Biochemist: Our target is a phage tail assembly protein, though the sequence may cover only one domain of it. Here are the two chains.

Target sequence: MAITAEAPRGGLVEELGGISYTFVLRIKEIERFEDKHRGVFEFWDSFFERSSKPTSTEIKDLLALGLVGGGLKDQEADAIIEDCSPADYLRLYQIAQAVLGIAFMPDAFASEPKKKVTRKSKQGLKSVK
Starting binder, an 80-residue minibinder: SSPEERLRGILENLELLSREGEAEPARRAKEALRRGDLDELYDALVEYRRRAKESGNYSPTMEAFIEFAFYIFKELRAAR

Co-folded model of the target and the binder:
Amino acid sequence: MAITAEAPRGGLVEELGGISYTFVLRIKEIERFEDKHRGVFEFWDSFFERSSKPTSTEIKDLLALGLVGGGLKDQEADAIIEDCSPADYLRLYQIAQAVLGIAFMPDAFASEPKKKVTRKSKQGLKSVK
Amino acid sequence: SSPEERLRGILENLELLSREGEAEPARRAKEALRRGDLDELYDALVEYRRRAKESGNYSPTMEAFIEFAFYIFKELRAAR
């Protein structure tokens, strides 16, 4: 499923326990994350580094905040994430990374529309700038 | 983190999400990135996506990572 078809811009629709949820991180959810943990850009970078990896508490809180941004109340979001088991952790980690990346760069994660454009190399001109 | 470091991390994610069919193109993509072989990198990413779609192993999260990988690939090629 493409993230643009059923998810709001900057959001992700994903399944947990066979139920689809919408994850959205707005500025206020990001601020709540930062108040408890670390700067959100440092957290984003930690997914790509060999050290200082995201902690389980950070992953769970980011996902719960994503559910809150998607419309759930705090207690509902917490309950959903707390029902997940350690066997789900790798999936939670990857969903959190995608949710955060989509929040920062929605266009970078969107599927491009199919288009029929002939190759531009024959025309030879590139945009200057 | 650099675009290359981000793409390497995304390719590791795609390898972890792989079933039987996607593991080989994921490894091809990682090796191509290590060598700086952008043509092979592109071919491997296209093949990864094709196999993931055909096998039904194409979650919204996997789609997001695949599209981000193509986004970073375009940055790497443009910087060349």

Structural biologist: Every structure and outcome we discuss is computed, not measured, so real experiments could show different binding effects.

Biochemist: The first design carries R8→Q/L16→Y/L17→F on the binder's helix 1 and E63→I on its helix 4. How does it do?

Structural biologist: The modelled interaction gets much weaker, so the starting binder stays the working design. Position 17 still rests against the target's Q94, and positions 8 and 16 have little contact before or after. The clearest change is at 63: E63 hydrogen-bonds to the target's S111, while I63 lies against I3 instead. Giving up a charged, polar side chain may hurt here, but four edits came together and none can be singled out.

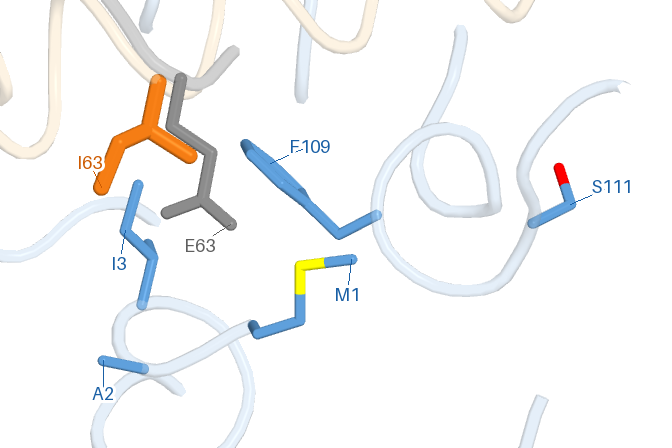
Close-up of E63→I, with the old side chain gray, the new one orange, and the target's residues, including I3, F109 and S111, blue. Throughout, dashed lines are the polar contacts of just the one model drawn; the text goes by what most predictions agree on, which may be fewer bonds.

Biochemist: Next, N13→Q on helix 1 with F65→H on helix 4. Does the pair help?

Structural biologist: It is predicted to be very harmful, and the working design is unchanged. Q13 keeps the hydrogen bond that N13 makes to the target's Q97. F65 lies against Q94, Q97 and A98 on a target helix; H65 adds a hydrogen bond to Q97 but loses A98. Perhaps a more polar ring is a poor trade for phenylalanine's greasy contact with that alanine.

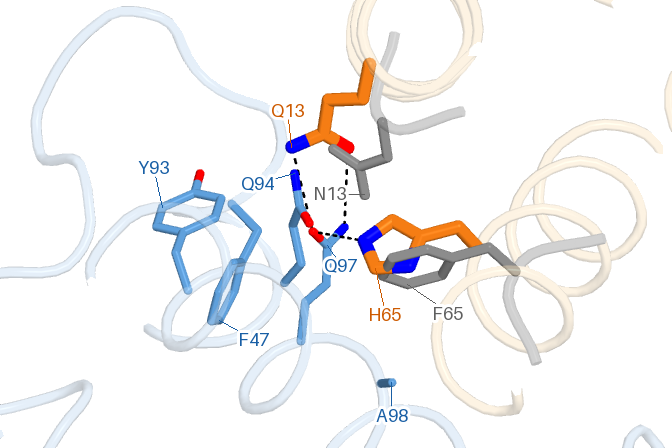
Close-up of N13→Q and F65→H beside the target's Y93, Q94, Q97 and A98.

Biochemist: What about R6→Y/N13→S on helix 1 and A64→F/K74→R on helix 4?

Structural biologist: That design comes out behind in the prediction, so it isn't carried forward. There are gains: Y6 keeps R6's contact with the target's F48 and adds a hydrogen bond to D45, and F64 reaches A98, G101, I102 and F109, which A64 only grazes or misses. But S13 loses the hydrogen bond to Q97, and R74 loses K74's salt bridge with E112. Those lost polar contacts may outweigh the new ones, though the edits can't be separated.

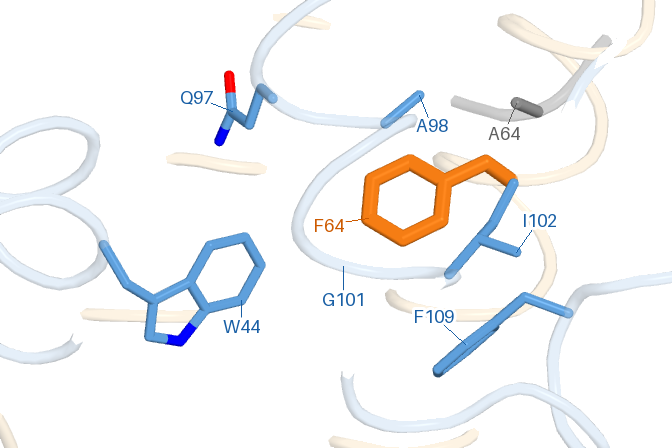
Close-up of A64→F among the target's W44, A98, G101, I102 and F109.

Biochemist: Now R27→Q on helix 2, again with F65→H.

Structural biologist: This one falls far behind in the prediction, and the working design stands. Position 27 has no steady contact with the target in either version. H65's side chain hydrogen-bonds to the backbone of Q94 and still touches Q97, but F65's contact with A98 is gone again. That lost greasy contact is a plausible cause.

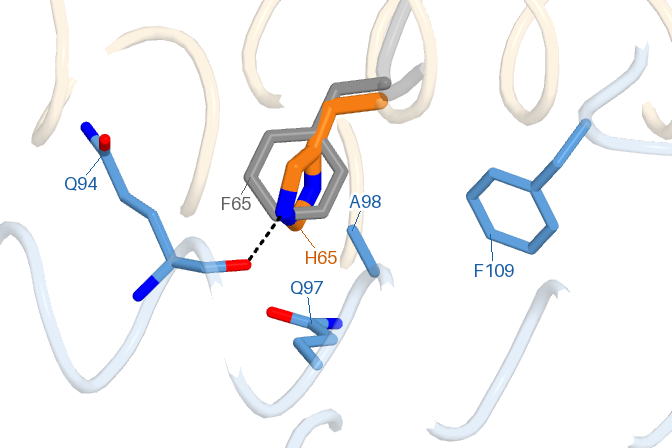
Close-up of F65→H near the target's Q94, Q97, A98 and F109.

Biochemist: And R6→M on helix 1, together with F65→H?

Structural biologist: The pair is expected to hurt badly, so neither edit is kept. M6 holds R6's contact with F48 and adds the target's W44. At 65, histidine keeps only Q94, losing Q97 and A98. The shrunken contact at 65 may explain the loss, but this design alone can't say what R6→M contributes.

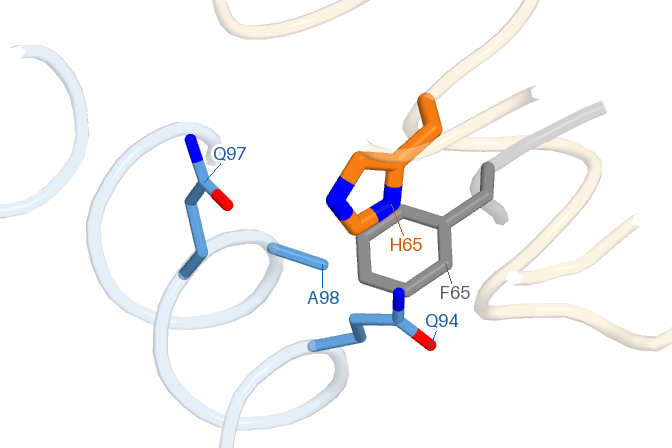
Close-up of F65→H with the target's Q94, Q97 and A98.

Biochemist: Then take F65→H by itself.

Structural biologist: On its own, it makes the modelled interaction much weaker, and the working design doesn't change. This isolates the edit: in this background, the histidine is harmful without any partner. It lies against Q94 and Q97 and hydrogen-bonds to the backbone of Q94, yet A98 is lost once more. The added polar contact apparently doesn't make up for that.

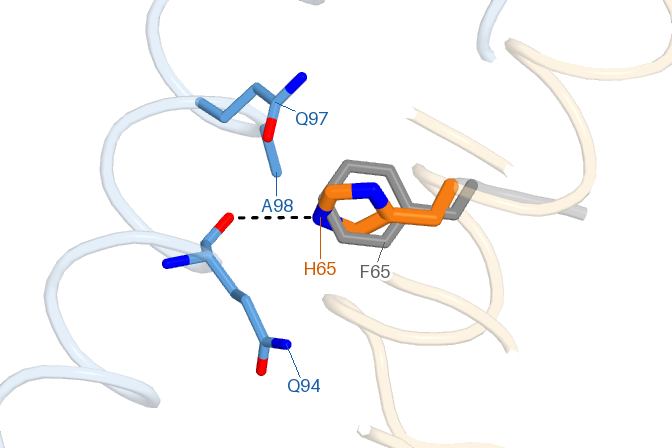
Close-up of F65→H alone, facing the target's Q94, Q97 and A98.

Biochemist: Another single edit: E63→K on helix 4, which reverses the charge.

Structural biologist: It is predicted to be harmful, and E63 stays. The hydrogen bond to the target's S111 disappears, and K63 lies against F109. Nearby, F68 lets go of W44 and shifts toward A98 and G101. The position may favor a negative charge, but the whole pose moves, so the contacts don't settle the cause.

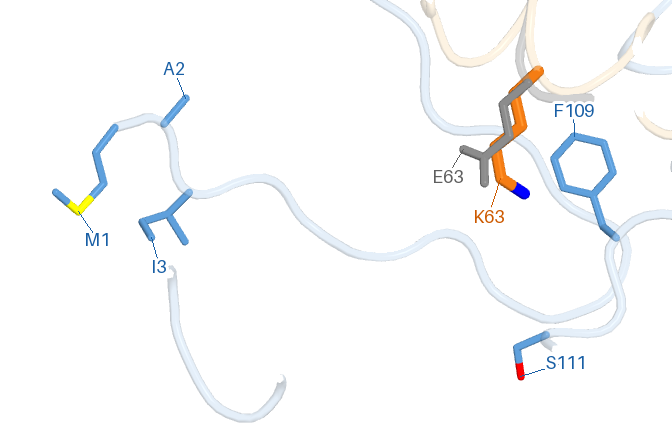
Close-up of E63→K with the target's I3, F109 and S111.

Biochemist: Now R6→M alone, on helix 1.

Structural biologist: This design comes out ahead in the prediction and becomes the working design. R6 touches only the target's F48, while M6 reaches both F48 and W44. A flexible, uncharged side chain probably suits those two aromatic residues better than a charged arginine. The pose also shifts: S1's backbone gains a hydrogen bond to D45, and E63 trades its hydrogen bond to S111 for contact with F109.

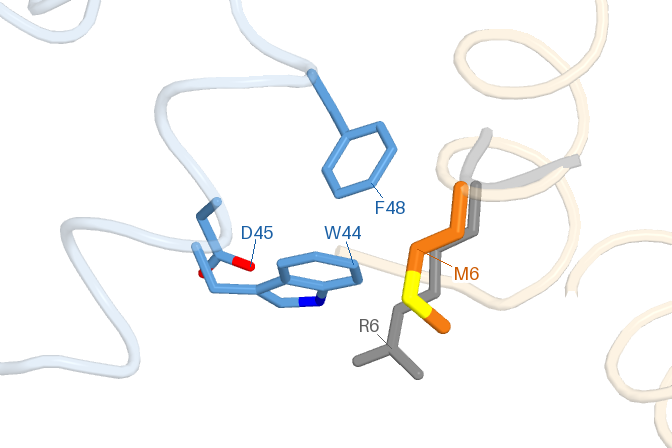
Close-up of R6→M beside the target's W44, D45 and F48.

Biochemist: With M6 in place, what do E22→L on helix 2 and F65→H do?

Structural biologist: Together they are predicted to be very harmful, so the M6 design remains the working one. Position 22 has no steady target contact before or after. H65 keeps Q94 but loses Q97 and A98, and M6 loses W44. Less greasy contact on both helices is the likely trouble.

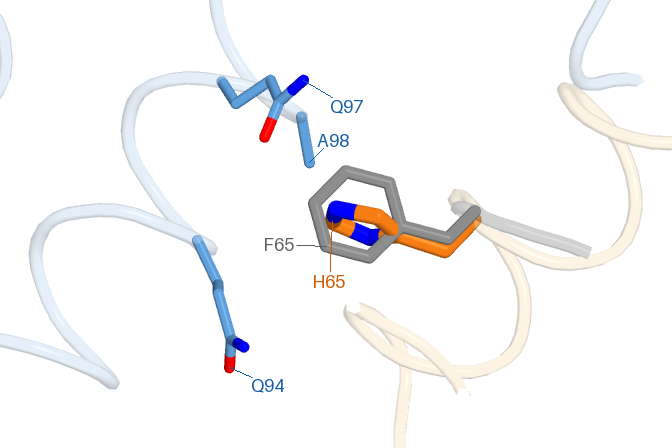
Close-up of F65→H in the M6 background, with the target's Q94, Q97 and A98.

Biochemist: Two small side chains next, P60→A/A64→S, both on helix 4.

Structural biologist: The modelled interaction gets much weaker, and both edits are dropped. P60 sits against V13 and E14 on a target strand, where A60 makes only faint contact. S64 keeps F109 but loses I102. Trimming the proline probably costs surface against the strand, though the two edits aren't separated.

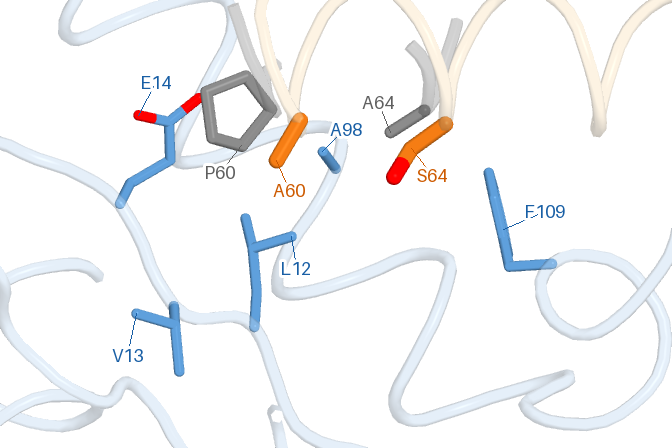
Close-up of P60→A and A64→S, the old binder laid onto the new pose, with the target's V13, E14, A98 and F109.

Biochemist: How about M6→Y with P60→H?

Structural biologist: That pair is expected to hurt, and the working design keeps M6 and P60. Y6 gains a hydrogen bond to the target's D45 and keeps F48, but misses W44. H60 still touches V13 but no longer E14. Losing the contact with W44 may matter most, though either edit could be responsible.

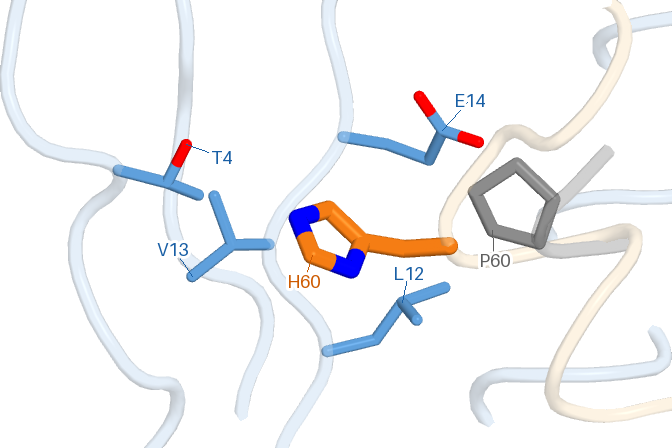
Close-up of P60→H near the target's L12, V13 and E14.

Biochemist: Then F68→M, a single edit on helix 4.

Structural biologist: It is predicted to be harmless, with no real change either way, so F68 stays for now. F68 touches A98, G101, I102 and M105. M68 keeps G101 and M105, gives up A98 and I102, and picks up F109. Both side chains are large and greasy, which may be why the swap is neutral.

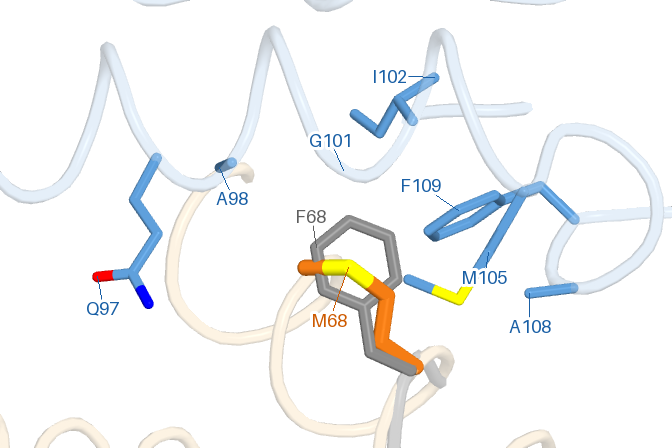
Close-up of F68→M among the target's A98, G101, I102, M105 and F109.

Biochemist: A broader set: M6→L on helix 1 with T61→I/F65→M/E67→K on helix 4.

Structural biologist: This design lands far behind in the prediction, and nothing is carried forward. In the working design, T61 hydrogen-bonds to the target's E14, F65 lies against Q94, Q97 and A98, and E67 touches F109. For the new side chains, the model can't place the binder reliably, so there are no trustworthy contacts to compare and no single edit to blame.

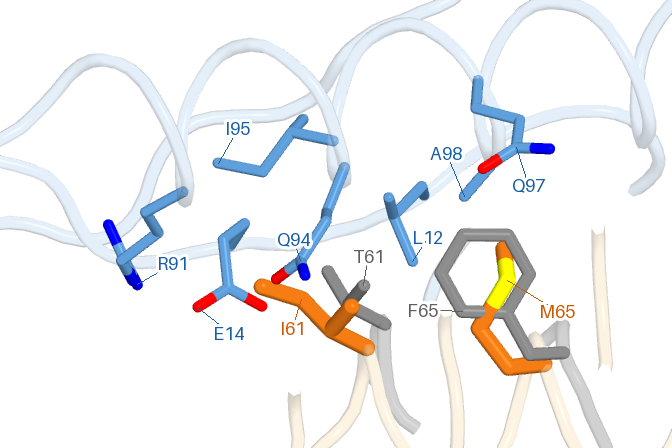
Close-up of T61→I and F65→M with the target's E14, Q94, I95, Q97 and A98.

Biochemist: Next, N13→Q/L17→M on helix 1 and L45→I/R49→K on helix 3.

Structural biologist: The modelled interaction gets stronger, and all four edits join the working design. Q13 hydrogen-bonds to the target's Q94 where N13 bonded to Q97, and M17 keeps L17's contact with Q94. Position 45 stays clear of the target, but K49 forms a salt bridge with E112 that R49 lacks. That pairing of opposite charges may help, though the credit can't be divided among the four.

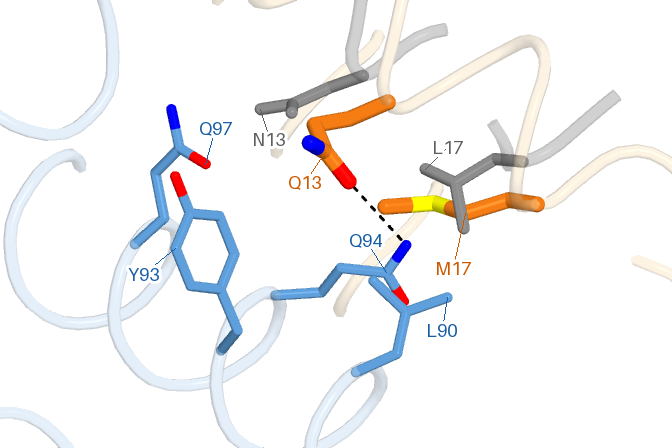
Close-up of N13→Q and L17→M near the target's L90, Y93, Q94 and Q97.

Biochemist: From there, I10→V/Q13→S on helix 1, V46→Y on helix 3 and Y71→S on helix 4?

Structural biologist: It is predicted to be very harmful, and the working design stays put. Y71 rests against the target's M105, A108 and S111, while S71 has no steady contact at all. S13 also loses the hydrogen bond to Q94. Positions 10 and 46 change little. Serine is probably too small to replace the tyrosine, but again the edits came as a group.

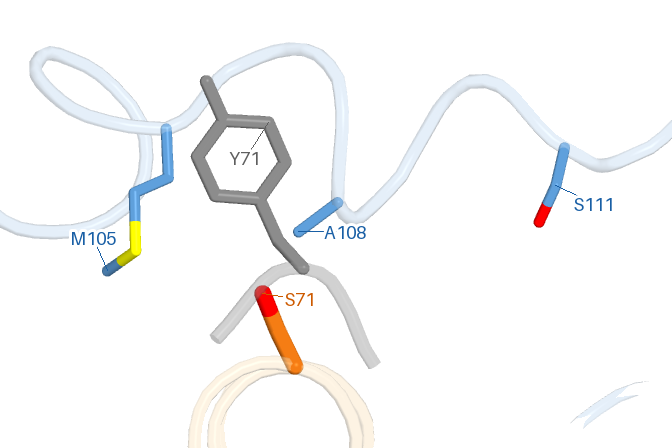
Close-up of Y71→S beside the target's M105, A108 and S111.

Biochemist: What of M17→I on helix 1, S59→V in the loop before helix 4, and E67→S/R77→I on helix 4?

Structural biologist: The prediction puts this one behind, so none of it is kept. I17 holds the contact with Q94, S67 still meets F109 and adds A108, and I77 gains V117. Elsewhere, Q13 loses its hydrogen bond to Q94, and F65 loses A98. Those side losses may count, but the contacts at the edited positions don't explain the result.

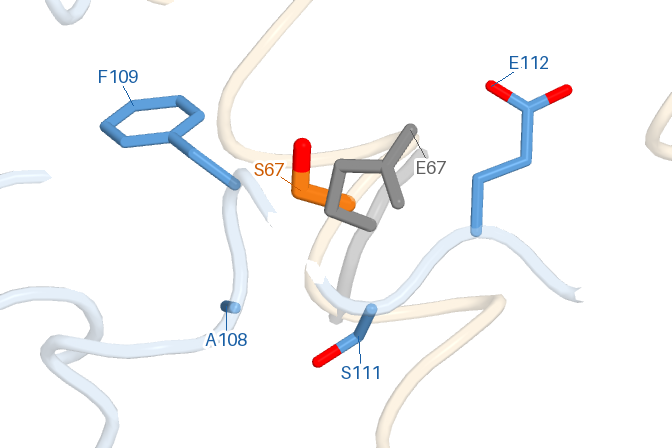
Close-up of E67→S with the target's A108, F109, S111 and E112.

Biochemist: Now F65→H paired with F68→M, both on helix 4.

Structural biologist: The pair is predicted to be helpful, and the working design now carries both. This time H65 keeps A98 along with Q94 and Q97, and adds a hydrogen bond to Q97. M68 touches G101, M105 and F109. Perhaps the histidine works here because it gains a polar contact without giving up the alanine. Whether M68 or the other changes since M6 make that possible isn't isolated. K49's salt bridge disappears, so it isn't essential to the gain.

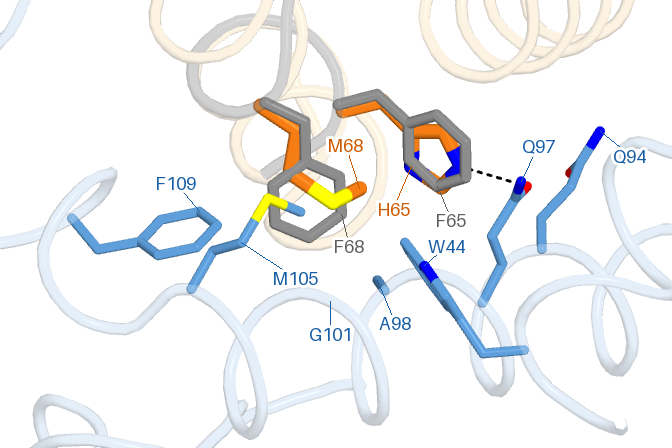
Close-up of F65→H and F68→M with the target's Q94, Q97, A98, G101, M105 and F109.

Biochemist: And two larger side chains, G9→F on helix 1 with A64→L on helix 4?

Structural biologist: They are expected to hurt, so G9 and A64 remain. Contact actually grows: F9 lies against the target's F48, E49 and R50, which G9 hardly meets, and L64 adds A98 and I102 to F109. Yet S1 loses its hydrogen bonds to D45. The extra bulk may disturb a fit that already works, though it isn't clear which edit does so.

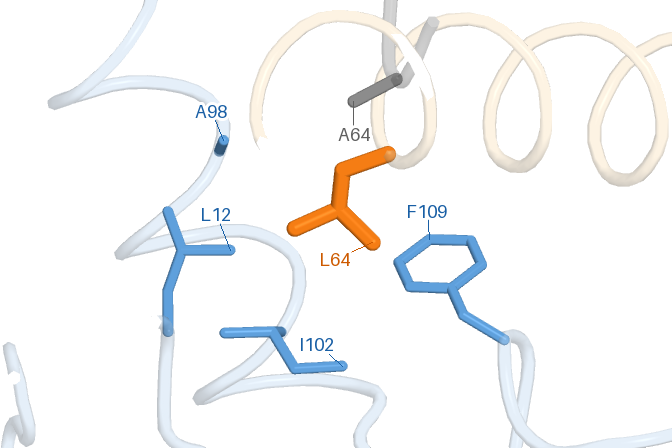
Close-up of A64→L near the target's L12, A98, I102 and F109.

Biochemist: Last question on edits: Y42→I on helix 3 with P60→A/H65→S/E67→R on helix 4.

Structural biologist: This design comes out far behind in the prediction, and the working design holds. S65 loses every steady contact that H65 makes with Q94, Q97 and A98, and A60 barely reaches the strand. R67 keeps F109 and adds a side-chain hydrogen bond to its backbone, while position 42 is clear of the target throughout. Serine is likely too short for position 65, but the four edits can't be ranked.

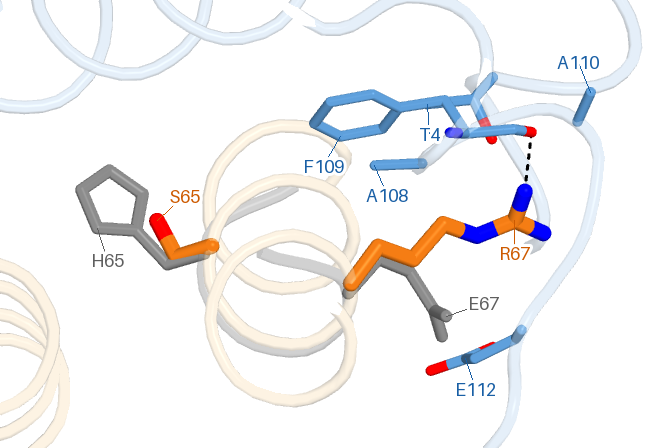
Close-up of H65→S and E67→R, the old binder laid onto the new pose, with the target's A108, F109, A110 and E112.

Biochemist: So which design is the overall best?

Structural biologist: The one with R6→M, N13→Q, L17→M, L45→I, R49→K, F65→H and F68→M. It is predicted to be far better than the starting binder, and its modelled interface is confident.

Best design: SSPEEMLRGILEQLELMSREGEAEPARRAKEALRRGDLDELYDAIVEYKRRAKESGNYSPTMEAHIEMAFYIFKELRAAR

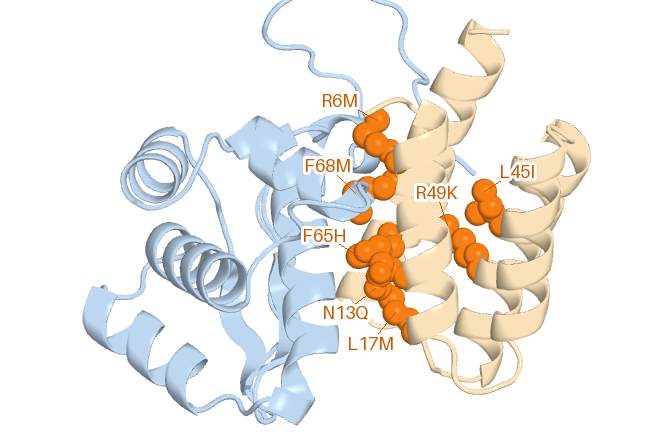
The whole complex, target pale blue and binder pale orange, with the side chains that differ from the start shown as orange spheres.

Biochemist: What does this target want from a binder?

Structural biologist: The predictions favor two binder helices, 1 and 4, doing most of the work. On helix 1, position 6 wants a flexible, greasy side chain against W44 and F48; methionine helps alone, while tyrosine appears only in weaker designs, despite its hydrogen bond to D45. Position 13 suits glutamine, which can bond to Q94; serine there turns up only in losing groups.

On helix 4, keep P60 against V13 and E14, since alanine and histidine both sit in losing designs. Keep T61 for its hydrogen bonds to E14, though its one replacement was never cleanly tested. Position 64 seems to want a small alanine: serine, leucine and phenylalanine all fall behind, always with partners.

Position 65 needs a ring that holds A98 as well as Q94 and Q97. Phenylalanine does that early on, and histidine only in the later background, so judge it by its surroundings. Position 68 takes a large greasy side chain, phenylalanine or methionine. Keep Y71 for its reach to M105 and A108.

Biochemist: And what should be avoided?

Structural biologist: Avoid swapping E63 for lysine, which is predicted to hurt by itself. Be wary of changing E67, because lysine, serine and arginine all appear in losing groups. Avoid cutting contact side chains down to serine, and don't assume that more bulk or one more hydrogen bond means stronger predicted binding. Here, several designs gain contacts and still fall behind.